# Redesigning a minibinder for a Bacillaceae ABC system protein

The target was the middle component of a three-component ABC system from Bacillaceae, possibly a single domain of it.

Target sequence: MGVLNKEIQIMQNPALGALLLHYFVEGYLSGKKEESVPIPLVFILLPIIFHNNTLEYLTATRRSSGLRVFVNKMSDSKVSKRDLIIDIHSRASLMKKTTLHSLRLSIATNLLEIDYNSGTVKLPFNSVNRPKRTNLNSKMVKASEKLGYWCSQLTLQEISIILKVGF

Starting binder, 82 residues: MSFLEVLKKKLRKFLEKVGVPSSVADEIEKSADSNGKNFLDKLLDVIDKLGENNPKLYDAFEDFLDVIFKFAYKKVEEKKKQ

The predicted pose of the binder on its target:
Amino acid sequence: MGVLNKEIQIMQNPALGALLLHYFVEGYLSGKKEESVPIPLVFILLPIIFHNNTLEYLTATRRSSGLRVFVNKMSDSKVSKRDLIIDIHSRASLMKKTTLHSLRLSIATNLLEIDYNSGTVKLPFNSVNRPKRTNLNSKMVKASEKLGYWCSQLTLQEISIILKVGF
Amino acid sequence: MSFLEVLKKKLRKFLEKVGVPSSVADEIEKSADSNGKNFLDKLLDVIDKLGENNPKLYDAFEDFLDVIFKFAYKKVEEKKKQ
Repeated sequence: MGVLNKEIQIMQNPALGALLLHYFVEGYLSGKKEESVPIPLVFILLPIIFHNNTLEYLTATRRSSGLRVFVNKMSDSKVSKRDLIIDIHSRASLMKKTTLHSLRLSIATNLLEIDYNSGTVKLPFNSVNRPKRTNLNSKMVKASEKLGYWCSQLTLQEISIILKVGF
Repeated sequence: MSFLEVLKKKLRKFLEKVGVPSSVADEIEKSADSNGKNFLDKLLDVIDKLGENNPKLYDAFEDFLDVIFKFAYKKVEEKKKQ
């Protein structure tokens, strides 16, 4: 089990995860004037982005449509509905360590900060290591920003119900 | 009570449960007192090293993560009620 977990961490590229977390938080803050994101939300990102089918449905859903439309598209697909939606919770649980290592790297590179008094994540005030947008116009970056924005329009309880994820 | 205060109490219990020496636990808690930048790094280093040699560490890791998630959720809910 420990050897397999290390192999997964090596194959998952924590630097990519850290960058995606940065843009997820940026998207959330663009939709909400509050300066910080509840920590539980960082754990839904990689299970969605690092799964090809859910990434495809996310990319295909317009920013204005919202999280509920995204889930409805997956529920209406000809692919097994249970695998696409129910798997998000299972993948979030399996990826807790992977998400923590990505978060660790984002903090070490000044892409994110944790507010340990409130249990939230925020963007550092003077990030000198901020990724250049031209290098990050990839499918995954745009999807991460969009998911963050959608989450900013909802409460944690609403997100939990829509995605069938426990917080 | 702050997230950090709850975290420090739960962290000490977690580390004692998995057999981490007190001197190592003190260093990790000191990291949590400063600004938090080193806290997650030190915690994950300890868990990675111990997990390879102590399967019970992976069994106990879920309890620690539950504390973080539940506490952060409670703080978000408290913020909304203000």

On the target, a helix carrying Lys96, Lys97, Leu100, His101 and Arg104 mixed positive charge with greasy surface and faced the binder's helices 3 and 4. Binder helix 1 met the target loop around Tyr116, while the far end of helix 4 lay along target Pro38, Pro40, Phe43 and Leu156.

Each design mutated the current lead, initially the starting binder. All structures and binding effects here were computed, and none has been tested experimentally.

## 1. Leu65Ala + Phe69Leu

With Leu65Ala + Phe69Leu, predicted binding worsened sharply. Leu65 had rested against target Lys96 and Leu100, and Phe69 against target Phe43. The mutant could not be docked reliably, perhaps because shrinking both left too little hydrophobic surface on helix 4.

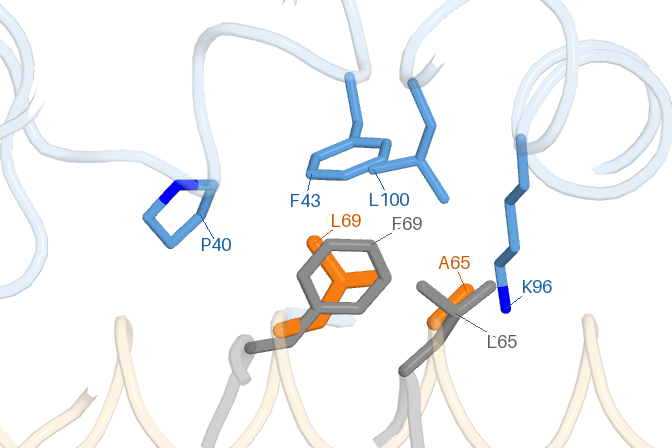
Leu65Ala and Phe69Leu near target Phe43, Lys96 and Leu100, with old side chains gray, new ones orange and target residues blue. Dashes in these pictures mark polar contacts in a single prediction; the text goes by what most predictions agree on, which may be fewer bonds.

## 2. Leu4Met + Gly36Met

Under Leu4Met + Gly36Met, modelled binding fell steeply. Leu4 in helix 1 had touched target Tyr116 and shared a backbone hydrogen bond with it, while Gly36, in a loop, grazed the same residue. No dependable complex emerged. Replacing glycine with a long side chain may have crowded the tyrosine.

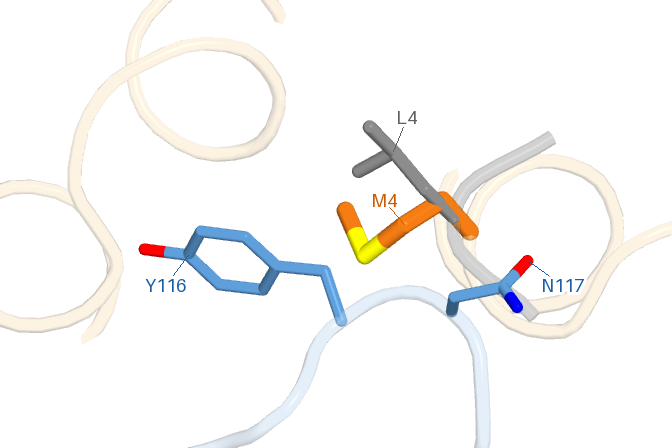
Leu4Met beside target Tyr116 and Asn117.

## 3. Phe39Ala + Asp45Ile

In predicted binding, Phe39Ala + Asp45Ile was a large step backward. These helix 3 mutations removed a ring that leaned on target Tyr116 and a salt bridge to target Arg104. Either loss could explain why the binder's placement became uncertain.

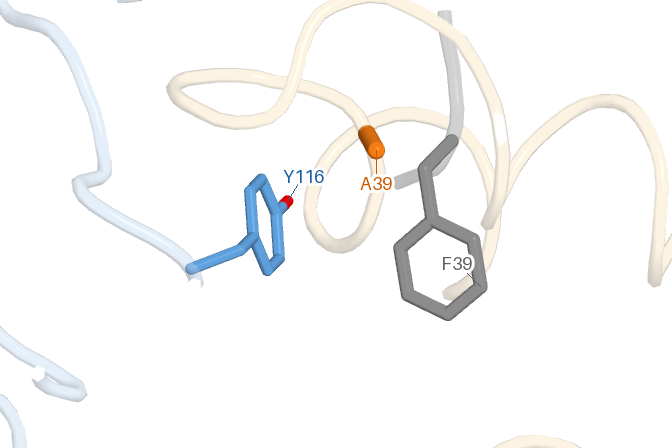
Phe39Ala near target Tyr116, with the variant overlaid on the earlier pose.

## 4. Tyr58Ser + Phe69Ile

Tyr58Ser + Phe69Ile improved computed binding greatly and became the current lead. On helix 4, Ser58 gave up the tyrosine's faint contact with target Lys97, while Ile69 kept target Phe43 and added Pro40. A compact, branched side chain may fit that nonpolar patch better than a ring, though the serine could also have contributed.

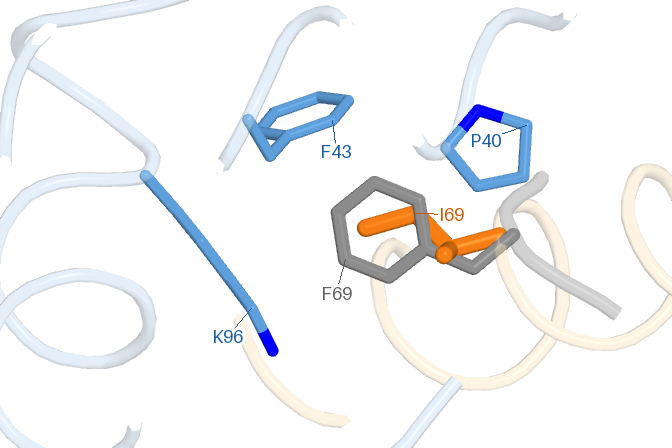
Phe69Ile among target Pro40, Phe43 and Lys96.

## 5. Leu40Thr + Glu52Asn

With Leu40Thr + Glu52Asn, expected binding dropped a long way. Leu40 on helix 3 had nestled against target Leu103 and Arg104, whereas Glu52, in a loop, had no lasting partner. That makes the smaller, more polar threonine the likelier reason no convincing complex formed.

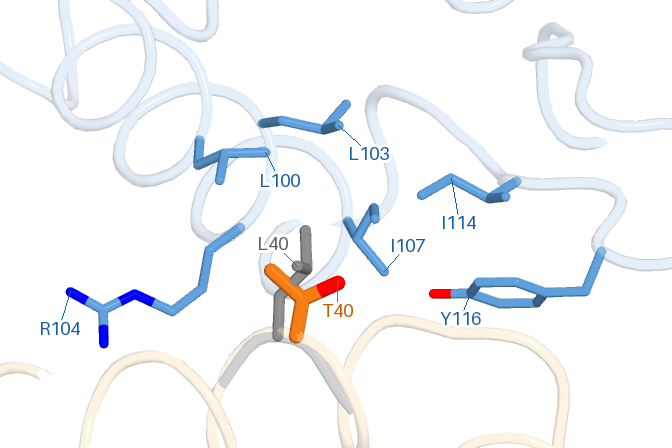
Leu40Thr near target Leu103, Arg104 and Tyr116, with the variant overlaid on the earlier pose.

## 6. Asp41Glu + Glu77Asp

Relative to the current lead, Asp41Glu + Glu77Asp was a predicted loss. Glu41 on helix 3 still touched target Arg104 but lacked the aspartate's salt bridge. Asp77 on helix 4 lost a marginal contact with target Leu156 and Gln157. Preserving charge did not preserve the contacts, though the cause of the decline was unclear.

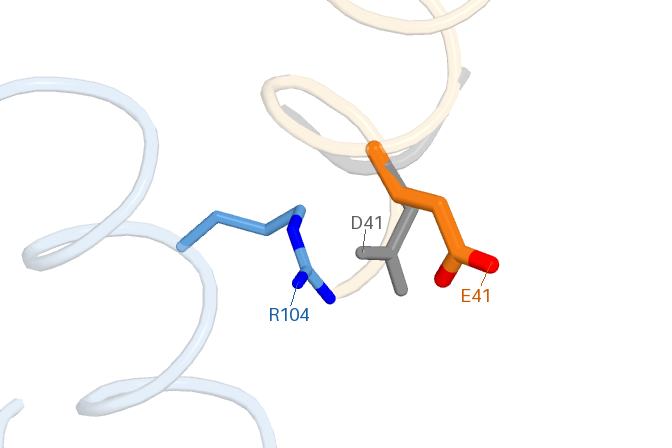
Asp41Glu beside target Arg104.

## 7. Ile47Glu + Ile69Val

Ile47Glu + Ile69Val made modelled binding much worse, leaving no trustworthy pose. Ile47 on helix 3 had only brushed target Lys97, so a glutamate there may have disturbed the binder's own packing. Valine also offered less bulk to target Pro40 and Phe43.

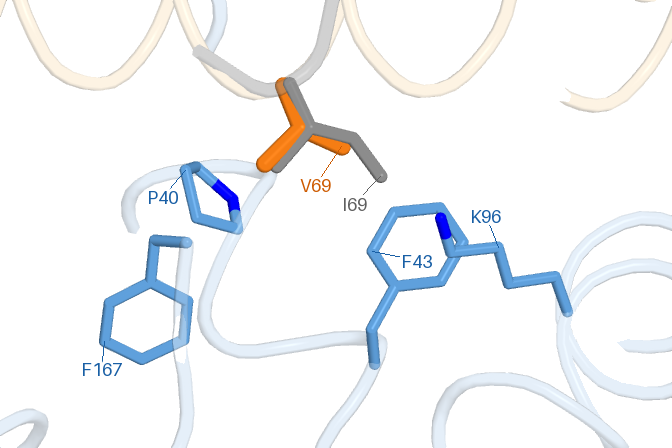
Ile69Val near target Pro40, Phe43 and Phe167.

## 8. Leu44Lys + Glu62Gln

Predicted binding went far down with Leu44Lys + Glu62Gln, and the binder found no clear position. Leu44 on helix 3 had sat against target Leu100, His101 and Arg104, while Glu62 on helix 4 merely skimmed target Ser93. The lysine was the probable culprit, bringing positive charge into a greasy contact flanked by basic residues.

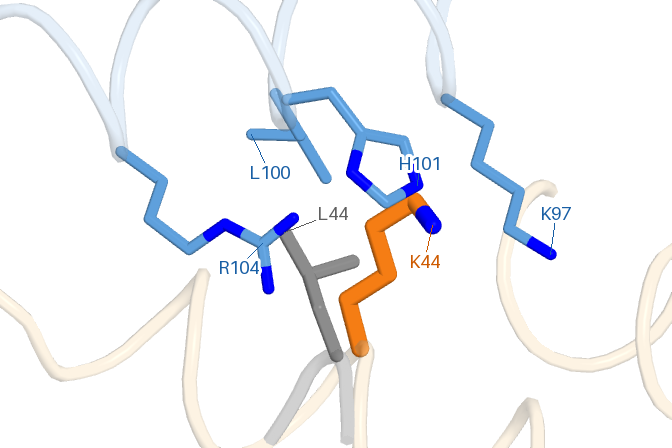
Leu44Lys near target Leu100, His101 and Arg104, with the variant overlaid on the earlier pose.

## 9. Glu62Asp + Leu65Ile

In computed binding, Glu62Asp + Leu65Ile was an improvement, and it became the current lead. Asp62 formed a salt bridge with target Lys96. Ile65 kept Lys96 and traded target Leu100 for Phe43. Nearby, binder Phe61 gained target Lys96 and binder Ile69 gained target Phe167, suggesting that helix 4 had settled in more snugly.

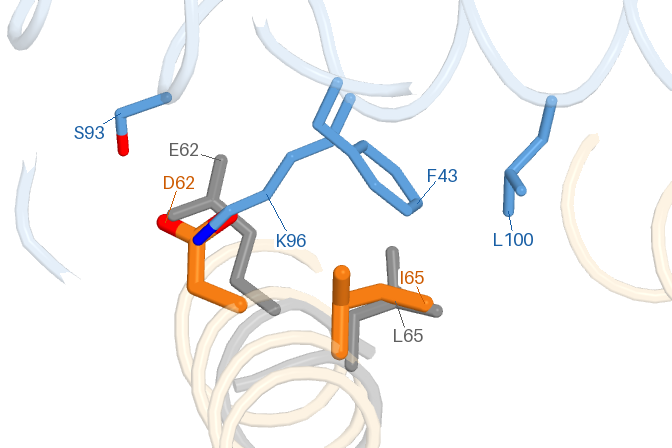
Leu65Ile and Glu62Asp near target Phe43, Ser93, Lys96 and Leu100.

## 10. Asp62Gln + Lys80Tyr

With Asp62Gln + Lys80Tyr, predicted binding held roughly level, so the lead was unchanged. Gln62 replaced the salt bridge with hydrogen bonds to target Ser93 and Lys96. Near the tip of helix 4, Tyr80 swapped a glancing contact with target Thr155 for a hydrogen bond to target Glu34. Position 62 apparently did not need a charge.

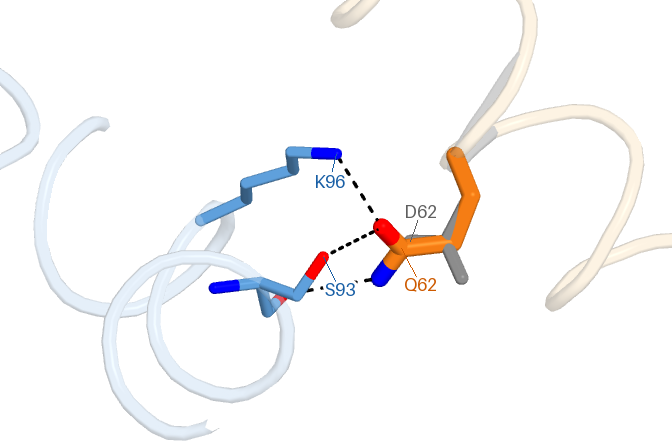
Asp62Gln beside target Ser93 and Lys96.

## 11. Leu40Trp + Asp41Lys

Modelled binding plunged with Leu40Trp + Asp41Lys. Trp40 reached target Leu100 and Ile114 and hydrogen-bonded to Tyr116, but lost Leu103, and binder Phe39 came away from that tyrosine. Lys41 set a positive charge against target Arg104. Crowding and repulsion may have outweighed the new contacts.

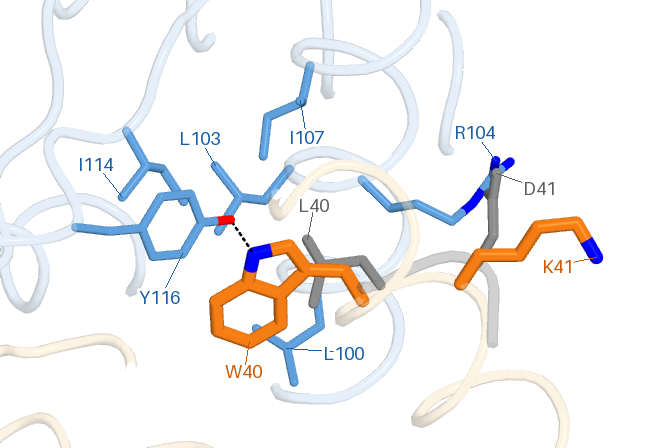
Leu40Trp and Asp41Lys near target Leu100, Arg104, Ile114 and Tyr116.

## 12. Phe61Ile + Lys80Met

Phe61Ile + Lys80Met ranked far below the current lead in predicted binding. The Phe61 ring on helix 4 had spanned target Lys96, Lys97 and Leu100, but isoleucine hardly reached Lys97. Met80 lost only a slight touch on target Thr155, so the missing ring probably mattered more.

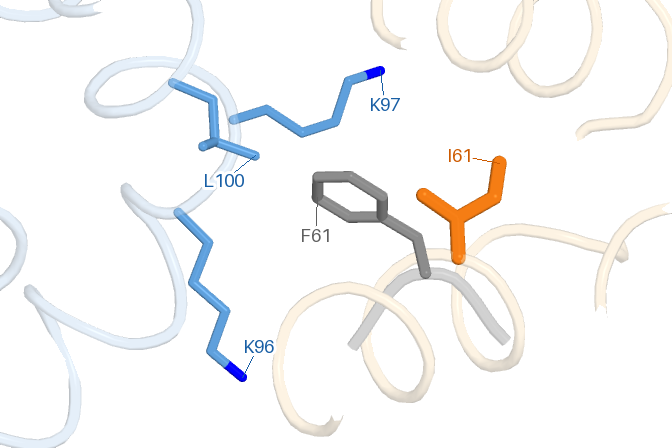
Phe61Ile near target Lys96, Lys97 and Leu100.

## 13. Asp41Thr + Val76Tyr

Asp41Thr + Val76Tyr improved expected binding and became the current lead. Thr41 stayed against target Arg104 without a salt bridge, showing that the bridge was dispensable in this combination. Tyr76 on helix 4 kept the valine's contacts with target Pro38 and Leu156 and added hydrogen bonds to target Tyr28, Lys32 and Glu34. A hydroxyl-tipped ring plausibly suited this border between greasy and polar surface.

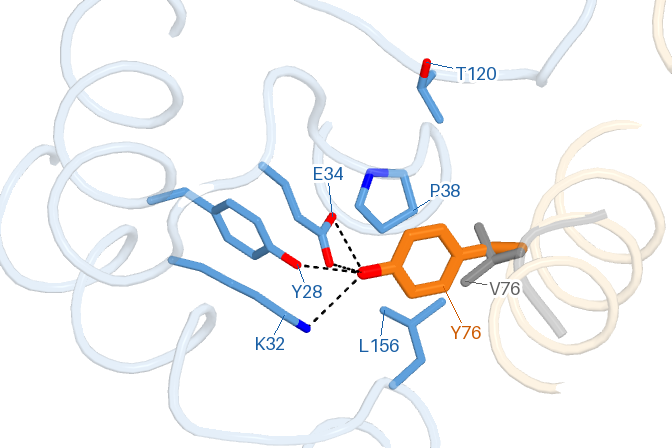
Val76Tyr among target Tyr28, Lys32, Glu34, Pro38 and Leu156.

## 14. Tyr73Arg + Tyr76Glu

With Tyr73Arg + Tyr76Glu, computed binding went down sharply. Arg73 retained target Leu156 and Phe167 and added a hydrogen bond to the latter's backbone. Glu76 bonded to the target backbone at Leu156 and Gln157, but abandoned Pro38 and the tyrosine's polar partners. Charged side chains seemed poor substitutes for rings on this partly nonpolar surface.

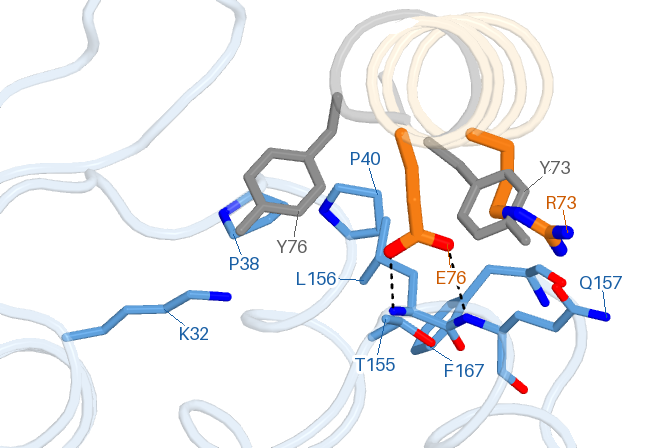
Tyr73Arg and Tyr76Glu near target Pro38, Leu156, Gln157 and Phe167.

## 15. Leu7Thr + Leu40Val

For predicted binding, Leu7Thr + Leu40Val was a major setback. Thr7 on helix 1 lost the leucine's hold on target Tyr116, and Val40 exchanged target Leu103 for Leu100. Binder Asp48 also lost its hydrogen bond to target His101. Both shorter side chains may have left gaps.

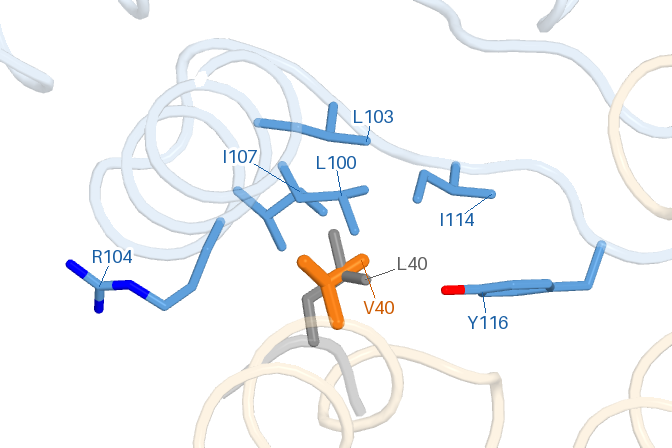
Leu40Val near target Leu100, Leu103 and Arg104.

## 16. Leu4Gln + Leu44Ile

Leu4Gln + Leu44Ile weakened modelled binding. Gln4 kept the backbone hydrogen bond to target Tyr116 but no longer packed against it. Ile44 met the same target residues as the leucine had, which points tentatively to the polar substitution at position 4.

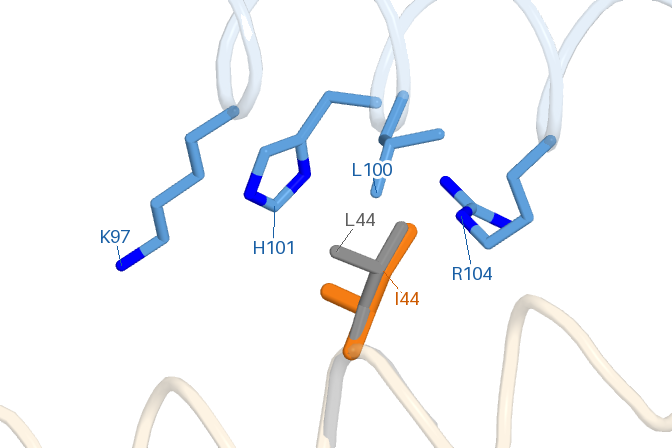
Leu44Ile near target Leu100, His101 and Arg104.

## 17. Lys49Glu + Lys79Arg

With Lys49Glu + Lys79Arg, predicted binding stayed about the same, and the lead was kept. Glu49 on helix 3, like the lysine, had no steady partner. Arg79 on helix 4 gained a salt bridge to target Glu34, perhaps offset by lost hydrogen bonds from binder Asp48 to target His101 and binder Tyr76 to target Tyr28.

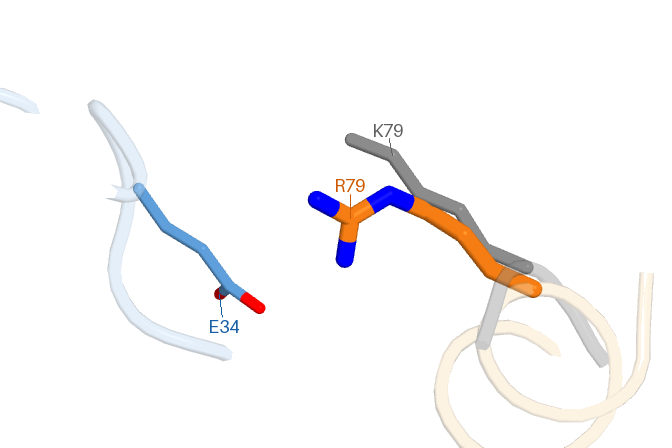
Lys79Arg beside target Glu34.

## The final design

Design 13 was the best overall, combining Asp41Thr + Tyr58Ser + Glu62Asp + Leu65Ile + Phe69Ile + Val76Tyr. Its interface was confidently modelled, and its predicted binding was far better than the starting binder's.

Final sequence: MSFLEVLKKKLRKFLEKVGVPSSVADEIEKSADSNGKNFLTKLLDVIDKLGENNPKLSDAFDDFIDVIIKFAYKKYEEKKKQ

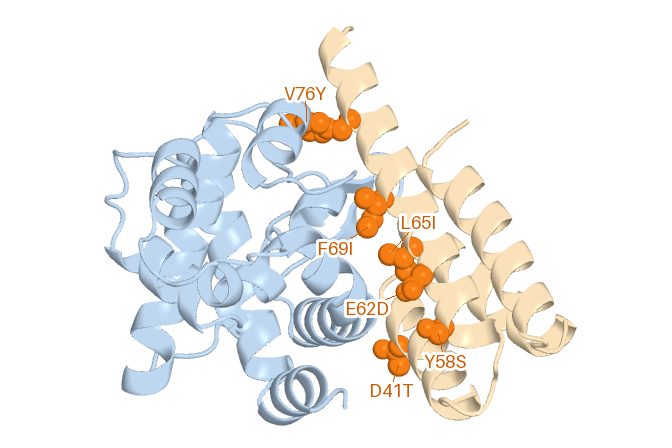
The final complex, with the target pale blue, the binder pale orange and side chains that differ from the start as orange spheres.

## What this target wants

Because mutations came in pairs, preferences at single positions are inferences. The predictions favor hydrophobic cover for target Tyr116, supplied by binder Phe3, Leu4, Leu7 and Phe39, with glycine kept at 36. Against the target's basic helix, they favor leucine at binder positions 40 and 44 and a ring at 61, with Asp48 pairing with target Lys97. Position 41 accepted a small, neutral threonine, and 62 took aspartate or glutamine.

Further along helix 4, the models favor isoleucines at 65 and 69 against target Phe43, and tyrosines at 73 and 76 against target Leu156, with Tyr76 also reaching the polar edge.

They disfavor shrinking these hydrophobic side chains or making them polar, overfilling position 40, and placing lysine beside target Arg104. Designs that added polar contacts from binder positions 79 or 80 brought no predicted net gain.